Side-chain substitutions in a minibinder against a Nitrosomonas europaea isomerase

The starting design was a 63-residue minibinder that lay with its first and third helices against the target, 1-(5-phosphoribosyl)-5-[(5-phosphoribosylamino)methylideneamino] imidazole-4-carboxamide isomerase from Nitrosomonas europaea. All structures and outcomes described here were computed, and none was measured experimentally.

Target sequence: MLIIPAIDLKDGHCVRLKQGIMENATVFSENPETVALHWLDNGARQLHLVDLNGAFAGKPKNGEAIRAIVEAVDGRIPIQLGGGIRDLETIEYYLDNGITYVIIGTAAVKVPGFLHDACYAFPGQIMVGLDAKSGKVAVDGWSKVTGHDVIDLAKKFQDYGVEAIIHTDIGRDGMLSGLNIEATVELAQALTIPVIASGGVTNLDDIRKLCEVQSEGITGVITGRAIYQGSLDFKEAQALADQLDAATI

Starting design: MKYFTEEEFESLVMVAAYEFYRDGYSPEELREFFRKNGLYMEGVEFEDLNEEYFEEFFRALDI

A model of the two together, with the target as the first chain:
Amino acid sequence: MLIIPAIDLKDGHCVRLKQGIMENATVFSENPETVALHWLDNGARQLHLVDLNGAFAGKPKNGEAIRAIVEAVDGRIPIQLGGGIRDLETIEYYLDNGITYVIIGTAAVKVPGFLHDACYAFPGQIMVGLDAKSGKVAVDGWSKVTGHDVIDLAKKFQDYGVEAIIHTDIGRDGMLSGLNIEATVELAQALTIPVIASGGVTNLDDIRKLCEVQSEGITGVITGRAIYQGSLDFKEAQALADQLDAATI
Amino acid sequence: MKYFTEEEFESLVMVAAYEFYRDGYSPEELREFFRKNGLYMEGVEFEDLNEEYFEEFFRALDI
């Protein structure tokens, strides 16, 4: 199980919500490259970047910060990035700046033909984020549940040649919070491409639970708040995941 | 209680909405977080920062 630390970018800085207040940067650096080097030093094997300005505006906003991270990483690990990916020009921009995988979210569902065109133009470099509620694709920040079955849509996306599905599920009635292992396993069982779990990881027990179902096709998990708040230690999480992988041979 | 300018408040809501969205929380839970922590916009009654206000940030997310 690959533990993928998230780096959220806003206005050229790494940002996160601190309990009761917002921080515009990490305590240790306002420089995005310092945050990336921190995760490299801790043994990260892949980074997940989100351009929050792009996510809300639909256009890239953190180009200098992203270039600084790519230069600091220096090709040692792959970098995936999402936030406001809605056209081929934006995809080309990120790939030219050294991003390894571009993550298409809402536009994969809402823009006819876009995902297919992206996979054709940029083979091997496209991932899709799918948000689901009770097995149906959700859009507009969970406020709209479409008639699309998440598994059926993911199979279609697999046929276009996407590299992986990033899956977030809030459960049948929206009352469940955190990690939905059952829904993620059902998706992974229907596919031959990797599924990456997102959201709701808080502790080592959650990592253990994911590792127990990794053989179903769940190859990674994205974590943010837990590793920055310290409820999950990144080194311990990755070491546990590696130990459980070796035990499963 | 903390009072923010409109620009500061919207920036805070953007970061908080993304984190709550990623963790599977609802717009009402986000609104309740702001109320419980006393996070307000200058010149705006909290009753006018209703669930729809916070939901608009969720709807605007493209990730």
């Amino acid at each position: 199980m690959l533990i993928i630390p998230a780096i959220d970018l806003k206005d050229g800085h790494c940002v996160r919500l601190k309990q009761g207040i917002m921080e515009n940067a990490t305590v240790f650096s306002e420089n995005p490259e310092t945050v990336a080097l921190h995760w490299l030093d801790n043994g990260a094997r892949q980074l997940h970047l989100v351009d929050l300005n792009g996510a809300f505006a639909g256009k890239p906003k953190n180009g200098e910060a992203i270039r600084a991270i790519v230069e600091a990483v220096d090709g040692r690990i792959p970098i995936q990035l999402g936030g406001g990916i809605r056209d081929l020009e934006t995809i080309e921009y990120y790939l030219d700046n050294g991003i390894t995988y571009v993550i298409i979210g809402t536009a994969a569902v809402k823009v006819p033909g876009f995902l297919h065109d992206a996979c054709y133009a940029f083979p091997g470099q496209i991932m899709v984020g799918l948000d689901a509620k009770s097995g149906k694709v959700a859009v507009d920040g969970w406020s709209k549940v479409t008639g699309h079955d998440v598994i059926d849509l993911a199979k279609k996306f697999q046929d276009y040649g996407v590299e992986a599905i990033i899956h977030t599920d809030i459960g049948r009635d929206g009352m469940l919070s955190g990690l939905n292992i059952e829904a993620t396993v059902e998706l992974a069982q229907a596919l031959t491409i990797p599924v990456i779990a997102s959201g709701g990881v808080t502790n080592l027990d959650d990592i253990r639970k994911l590792c127990e179902v990794q053989s179903e096709g769940i190859t990674g998990v994205i974590t943010g708040r837990a590793i920055y708040q310290g409820s999950l230690d990144f080194k311990e999480a990755q070491a546990l995941a590696d130990q459980l992988d070796a035990a499963t041979i | 209680m903390k009072y923010f300018t409109e620009e500061e408040f919207e920036s805070l809501v953007m970061v908080a909405a993304y984190e709550f969205y990623r963790d599977g929380y609802s717009p009402e839970e986000l609104r309740e977080f702001f109320r419980k922590n006393g996070l307000y916009m200058e010149g705006v009654e909290f009753e006018d920062l209703n669930e729809e206000y916070f939901e608009e940030f969720f709807r605007a997310l493209d990730i």

Helix 1 ran across the target's strands, meeting Asp8, Lys10, Leu17 and Asp131, while helix 3 rested on the target's Phe56, Arg86 and loop around Gly141. Each trial modified the running best. Throughout, substituted residues belong to the binder and their contact partners to the target.

Trial 1 introduced Ala16Lys/Tyr21Phe/Ala60Val/Ile63Leu. Ala16 had packed on Leu17, Ala60 on Phe56 and Ile63 on Ala55, while Tyr21 hydrogen-bonded to Asp131. Predicted binding weakened greatly relative to the start, and no reliable pose emerged. Crowding at the alanine sites or loss of the hydroxyl might have contributed.

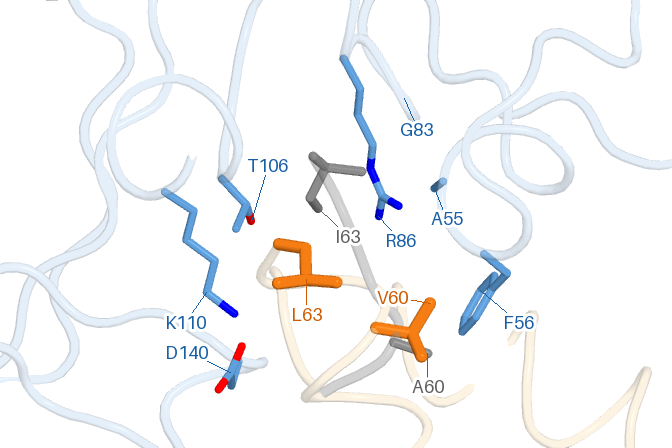
Ile63Leu and Ala60Val laid onto the earlier pose near target Ala55 and Phe56, with old side chains gray, new ones orange and target residues blue. In every panel, a dashed line is a polar contact in that particular model; the text counts only contacts that most of the models share.

Trial 2 made Tyr25Arg, replacing a loop residue that grazed Ser177. The prediction was tighter binding, and this became the running best. Arg25 found no lasting partner, but binder Asp23 gained a salt bridge to target Arg225, suggesting an indirect benefit.

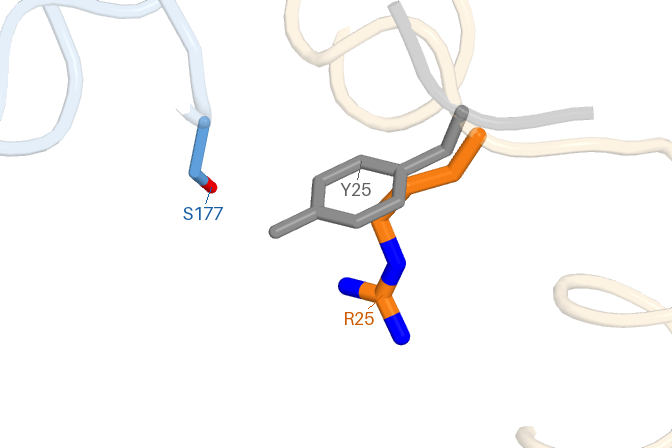
Tyr25Arg near target Ser177.

Trial 3 combined Phe20Ile/Tyr21Glu/Leu39Phe/Ile63Leu. Phe20 and Leu39 had only brushed Leu17 and Ala25, respectively; Tyr21 bonded to Asp131, and Ile63 lay on Ala55. With these changes, binding was expected to weaken sharply. The variant could not be placed reliably, although repulsion between Glu21 and Asp131 was one plausible cause.

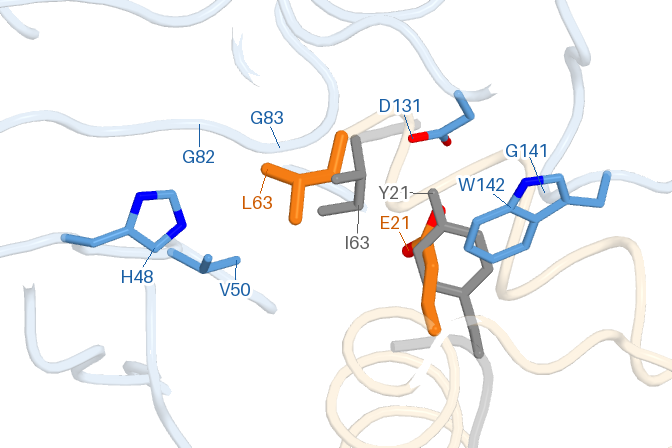
Ile63Leu and Tyr21Glu, with target Asp131, Gly141 and Trp142.

Trial 4 tested Met14Asp/Val15Glu. Met14 had packed on Lys10 and Phe56, and Val15 on the target's Val15, Arg16 and Val27. Modelled binding fell far below the running best, with no dependable pose. Burying two carboxylates in place of hydrophobic side chains was probably costly.

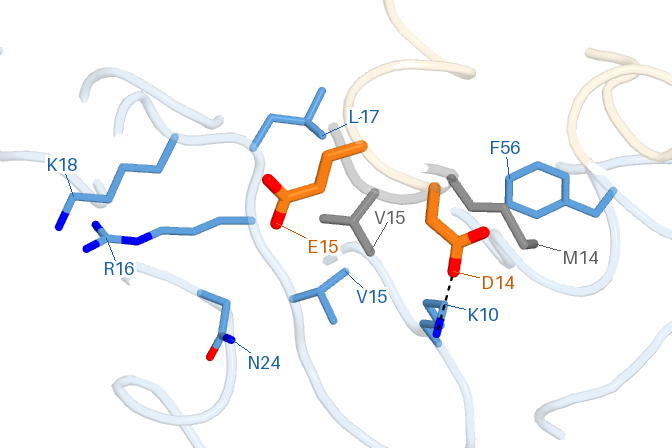
Val15Glu and Met14Asp among target Lys10, Val15, Arg16 and Phe56.

Trial 5 paired Tyr21Phe/Asp62Leu. Tyr21 had bonded to Asp131, while Asp62 formed a salt bridge with Arg86 and a hydrogen bond to the Thr106 backbone. Looser binding was predicted. Phe21 still packed on Gly141 and Trp142, and Leu62 retained backbone bonds, but all three polar side-chain links disappeared, which may explain the decline.

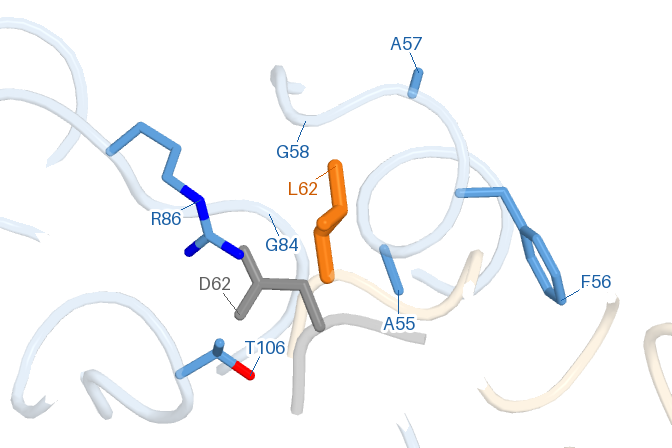
Asp62Leu near target Gly84, Arg86 and Thr106.

Trial 6 introduced Phe20Met/Asp23Glu/Phe58Asn/Arg59Lys. Phe20 had skimmed Leu17, Asp23 paired with Arg225, Phe58 made a backbone bond to Gly141, and Arg59 lay lightly against Asp140 and Ser143. Binding was computed to weaken considerably. Met20 had no stable contact, yet Glu23 kept the salt bridge, Asn58 added hydrogen bonds and Lys59 packed on Ser143, so the contacts did not explain the loss.

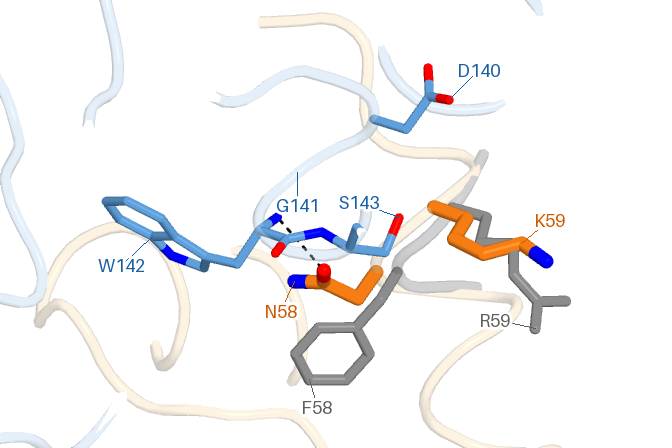
Phe58Asn and Arg59Lys beside target Asp140, Gly141, Trp142 and Ser143.

Trial 7 made Phe58Leu alone, at a residue bonded through its backbone to Gly141. Predicted binding was essentially unchanged, and the running best stood. Leu58 preserved that bond, which apparently needed no aromatic ring.

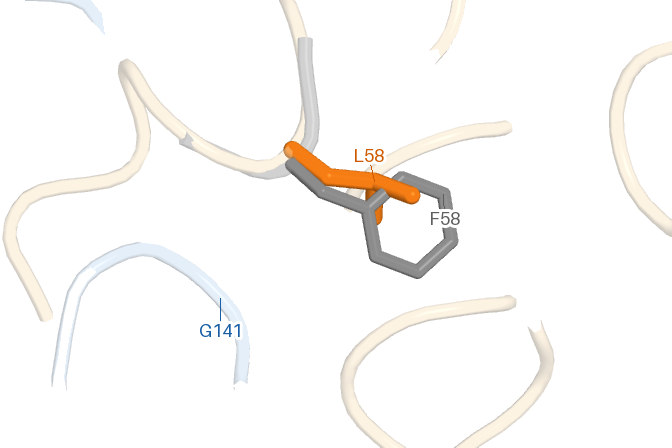
Phe58Leu beside target Gly141.

Trial 8 tested Leu12Met/Tyr18Ala. Leu12 had packed on Thr26 and Val27, and Tyr18 on Asp8, Val50 and Leu52. The modelled result was tighter binding, and both substitutions were carried forward. Met12 kept Val27, while Ala18 made little contact. Binder Met14 now reached Leu52 and binder Arg22 reached Ala6 and Ser198, although Asp23 lost its salt bridge. Removing the ring may have let helix 1 settle more closely.

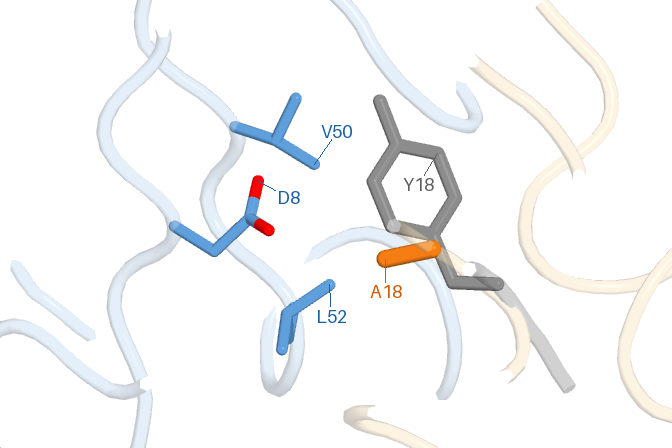
Tyr18Ala near target Asp8, Val50 and Leu52.

Trial 9 combined Ser11Asp/Phe58Tyr. Ser11 had hydrogen-bonded to Lys10, and Phe58 now packed on Gly141 and Trp142. Binding was expected to stay about the same, and neither change was kept. Tyr58 packed as before. The new aspartate formed a salt bridge with Lys10 but also approached the target's own Asp11, perhaps cancelling the benefit.

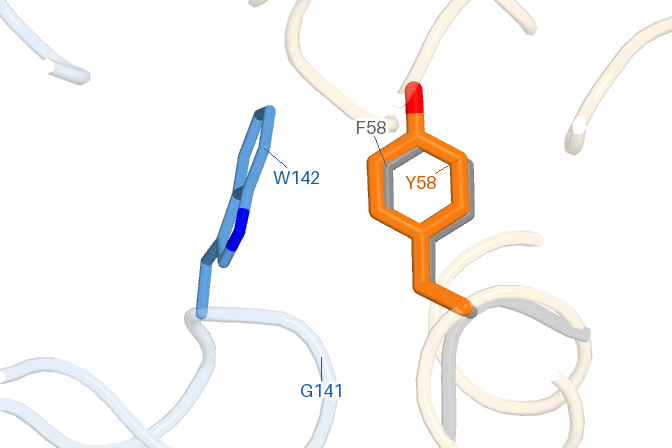
Phe58Tyr against target Gly141 and Trp142.

Trial 10 introduced Met12Leu/Tyr21Arg/Asp23Glu/Phe58Tyr. Met12 had rested on Val27, Tyr21 bonded to Asp131, Asp23 grazed Gly199, Gly200 and Arg225, and Phe58 lay on Gly141 and Trp142. Predicted binding improved, and all four entered the running best. Arg21 formed a salt bridge with Asp131 while packing on Trp142, and the longer Glu23 bridged to Arg225. Leu12 met Ala25 and Thr26, Tyr58 stayed on Gly141, and binder Arg59 paired with Asp140. Better charge matching was a likely reason, although no substitution was isolated.

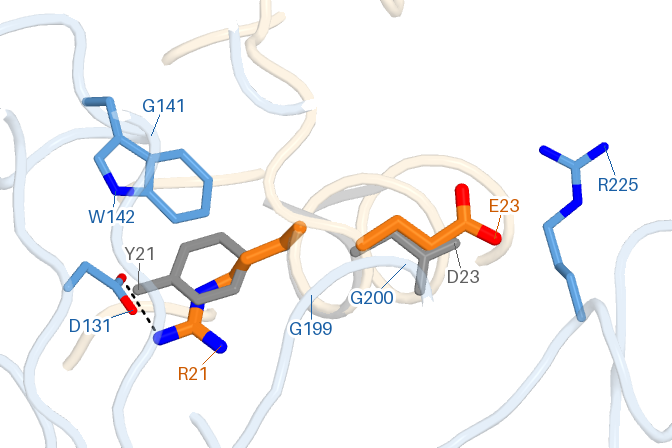
Asp23Glu and Tyr21Arg, with target Asp131, Trp142 and Arg225.

Trial 11 made Glu19Leu/Glu23Arg/Leu39Tyr/Ala60Val. Both glutamates had formed salt bridges with Arg225, while Leu39 packed on Ala25 and Ala60 on Phe56. Much looser binding was predicted, without a credible pose. Removing both acids and placing a positive charge near Arg225 could have accounted for this.

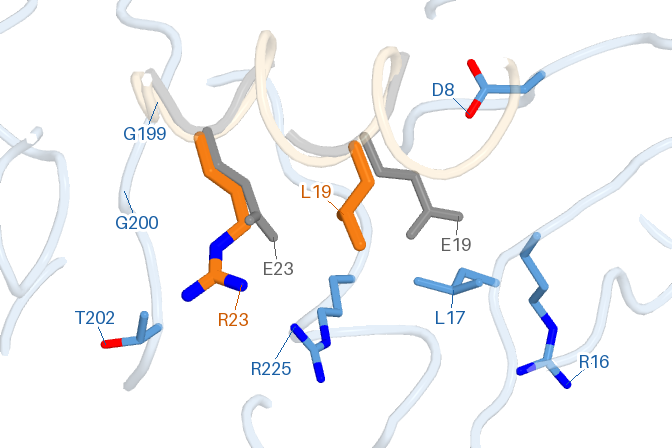
Glu23Arg and Glu19Leu near target Leu17 and Arg225.

Trial 12 paired Glu19Trp/Ile63Thr. Besides bridging to Arg225, Glu19 had bonded to the Leu17 backbone; Ile63 packed on Gly84 and Arg86 and made backbone bonds to Gly105 and Thr106. Binding was computed to weaken markedly. Trp19 packed on Arg16, Leu17 and Arg225 without either polar link, and Thr63 only skimmed the surface. Either loss could have mattered.

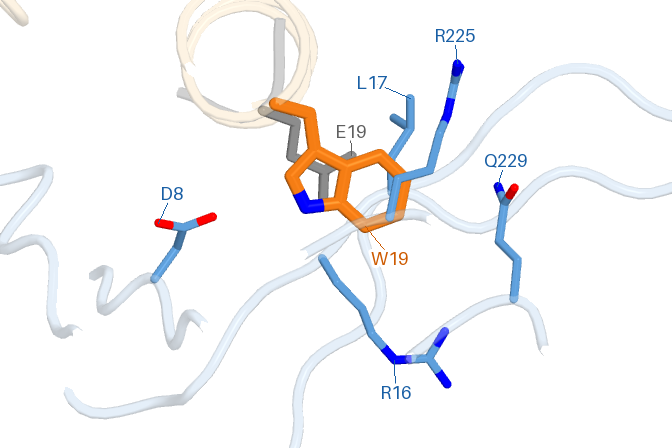
Glu19Trp among target Arg16, Leu17 and Arg225.

Trial 13 tested Ala16Trp/Glu23Lys/Gly24Val/Arg25Met. Ala16 had packed on Leu17, Glu23 paired with Arg225, Gly24 brushed Thr168, Ile170 and Gly199, and Arg25 sat near the like-charged Arg225. Modelled binding dropped far below the running best, and no trustworthy pose was found. The charge reversal and added bulk at two small residues were possible causes.

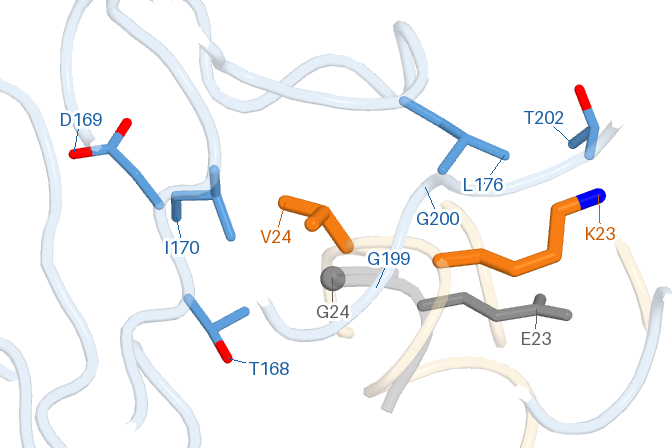
Gly24Val and Glu23Lys near target Thr168, Ile170, Gly199 and Gly200.

Trial 14 introduced Ala18Tyr/Glu23Asp, restoring two starting residues. Ala18 had lightly touched Asp8 and Leu52, and Glu23 engaged Gly200 and Arg225. The prediction was much looser binding. Tyr18 regained its packing and hydrogen-bonded to Asp8, but Asp23 lost the salt bridge, and the binder's Met14, Glu19 and Arg22 each gave up a packing contact. This mirrored trial 8, again suggesting that the ring hindered the seating of helix 1, though the shorter acid may have shared responsibility.

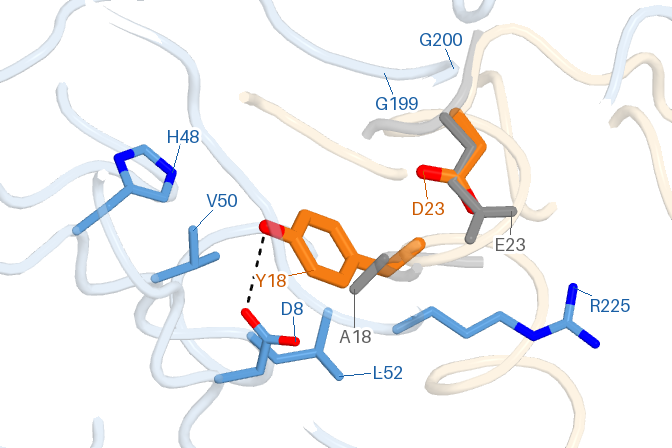
Glu23Asp and Ala18Tyr, with target Asp8, Val50, Leu52 and Arg225.

Trial 15 made Arg22Phe alone. Arg22 had formed a salt bridge with Asp8, packed on Ala6 and Ile222, and bonded through its backbone to Ser198 and Gly199. Binding was expected to weaken. Phe22 packed on His48 and Ile222 and kept the Gly199 bond, but hydrophobic contact apparently could not replace the charge pair.

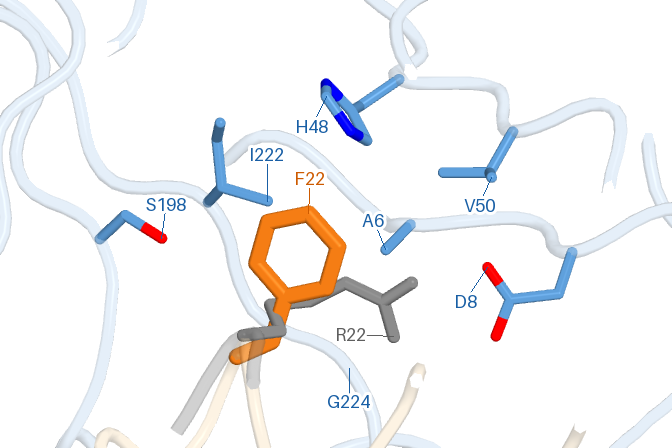
Arg22Phe among target Ala6, Asp8, His48 and Ile222.

Trial 16 combined Pro27Arg/Glu55Ala. Pro27, in helix 2, had packed on Gly141, and Glu55, in helix 3, hydrogen-bonded to Ser143. Predicted binding weakened relative to the running best. Arg27 packed on Ser143 instead, and Ala55 had no persistent partner, probably loosening the hold on this stretch of the target.

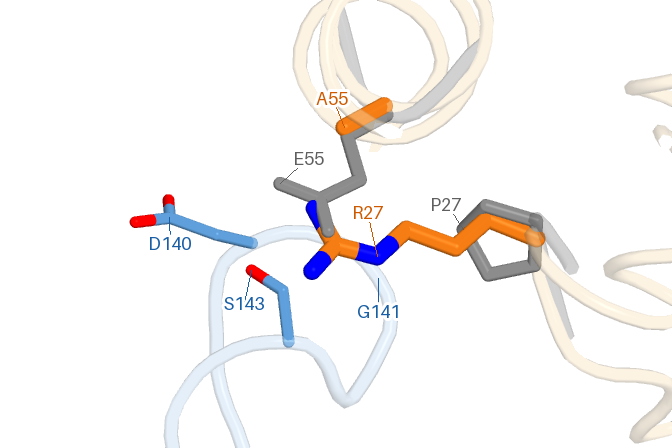
Pro27Arg and Glu55Ala near target Asp140, Gly141 and Ser143.

Trial 17 tested Met14Thr/Glu19Asp/Gly24Ala/Phe57Ile. Met14 had packed on Lys10, Leu52 and Phe56, Glu19 linked to Leu17 and Arg225, Gly24 brushed Ile170 and its neighbours, and Phe57 lay on Phe56. Looser binding was predicted. Thr14, Ala24 and Ile57 largely kept these partners, but Asp19 lost both the hydrogen bond and the salt bridge while remaining near Asp8. Its shorter reach was a plausible cause.

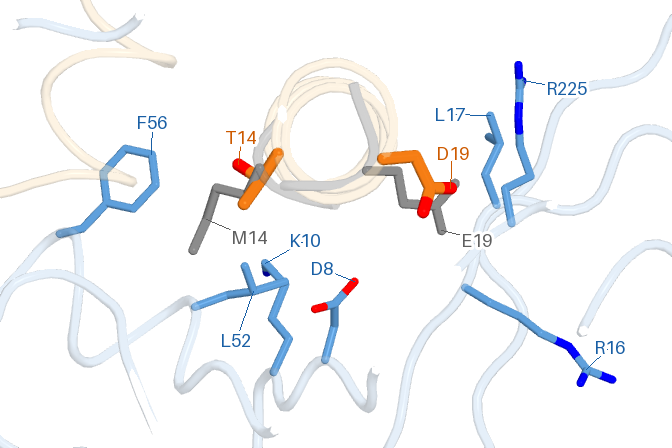
Glu19Asp and Met14Thr, with target Asp8, Leu17, Phe56 and Arg225.

The best design overall came from trial 10 and carried Tyr18Ala/Tyr21Arg/Asp23Glu/Tyr25Arg/Phe58Tyr. Its interface was modelled with confidence, and its predicted binding was far better than that of the start.

Final design: MKYFTEEEFESLVMVAAAEFRREGRSPEELREFFRKNGLYMEGVEFEDLNEEYFEEFYRALDI

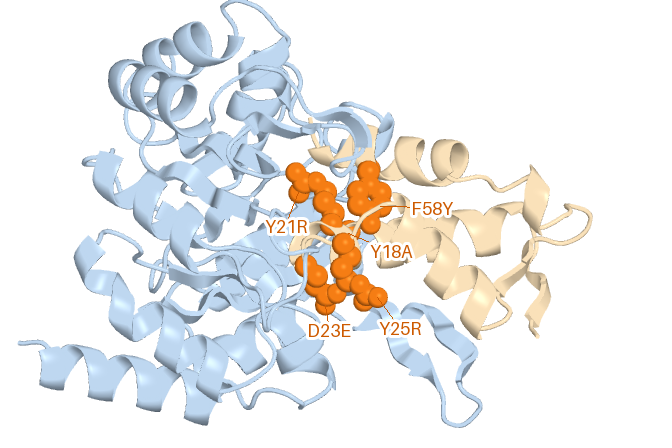
The final complex, with the target pale blue, the binder pale orange and side chains that differ from the start as orange spheres.

The predictions favored a binder whose first helix matched the target's charges: arginines at positions 21 and 22 for Asp131 and Asp8, and glutamates at 19 and 23 for Arg225. They also favored a small residue at 18, arginine over tyrosine at 25, and hydrophobic packing from binder positions 14, 15, 16, 57, 60 and 61 against the target's Val15, Leu17, Leu52 and Phe56. The best design retained Pro27, Glu55, Asp62 and Ile63 along the target's loops and their flanks, while position 58 tolerated phenylalanine, leucine or tyrosine. Changes to avoid, mostly inferred from combined substitutions, were acids at 14, 15 or 21, positive charge at 23, shorter or uncharged residues at 19, phenylalanine at 22, and added bulk at 16, 18, 24 or 60.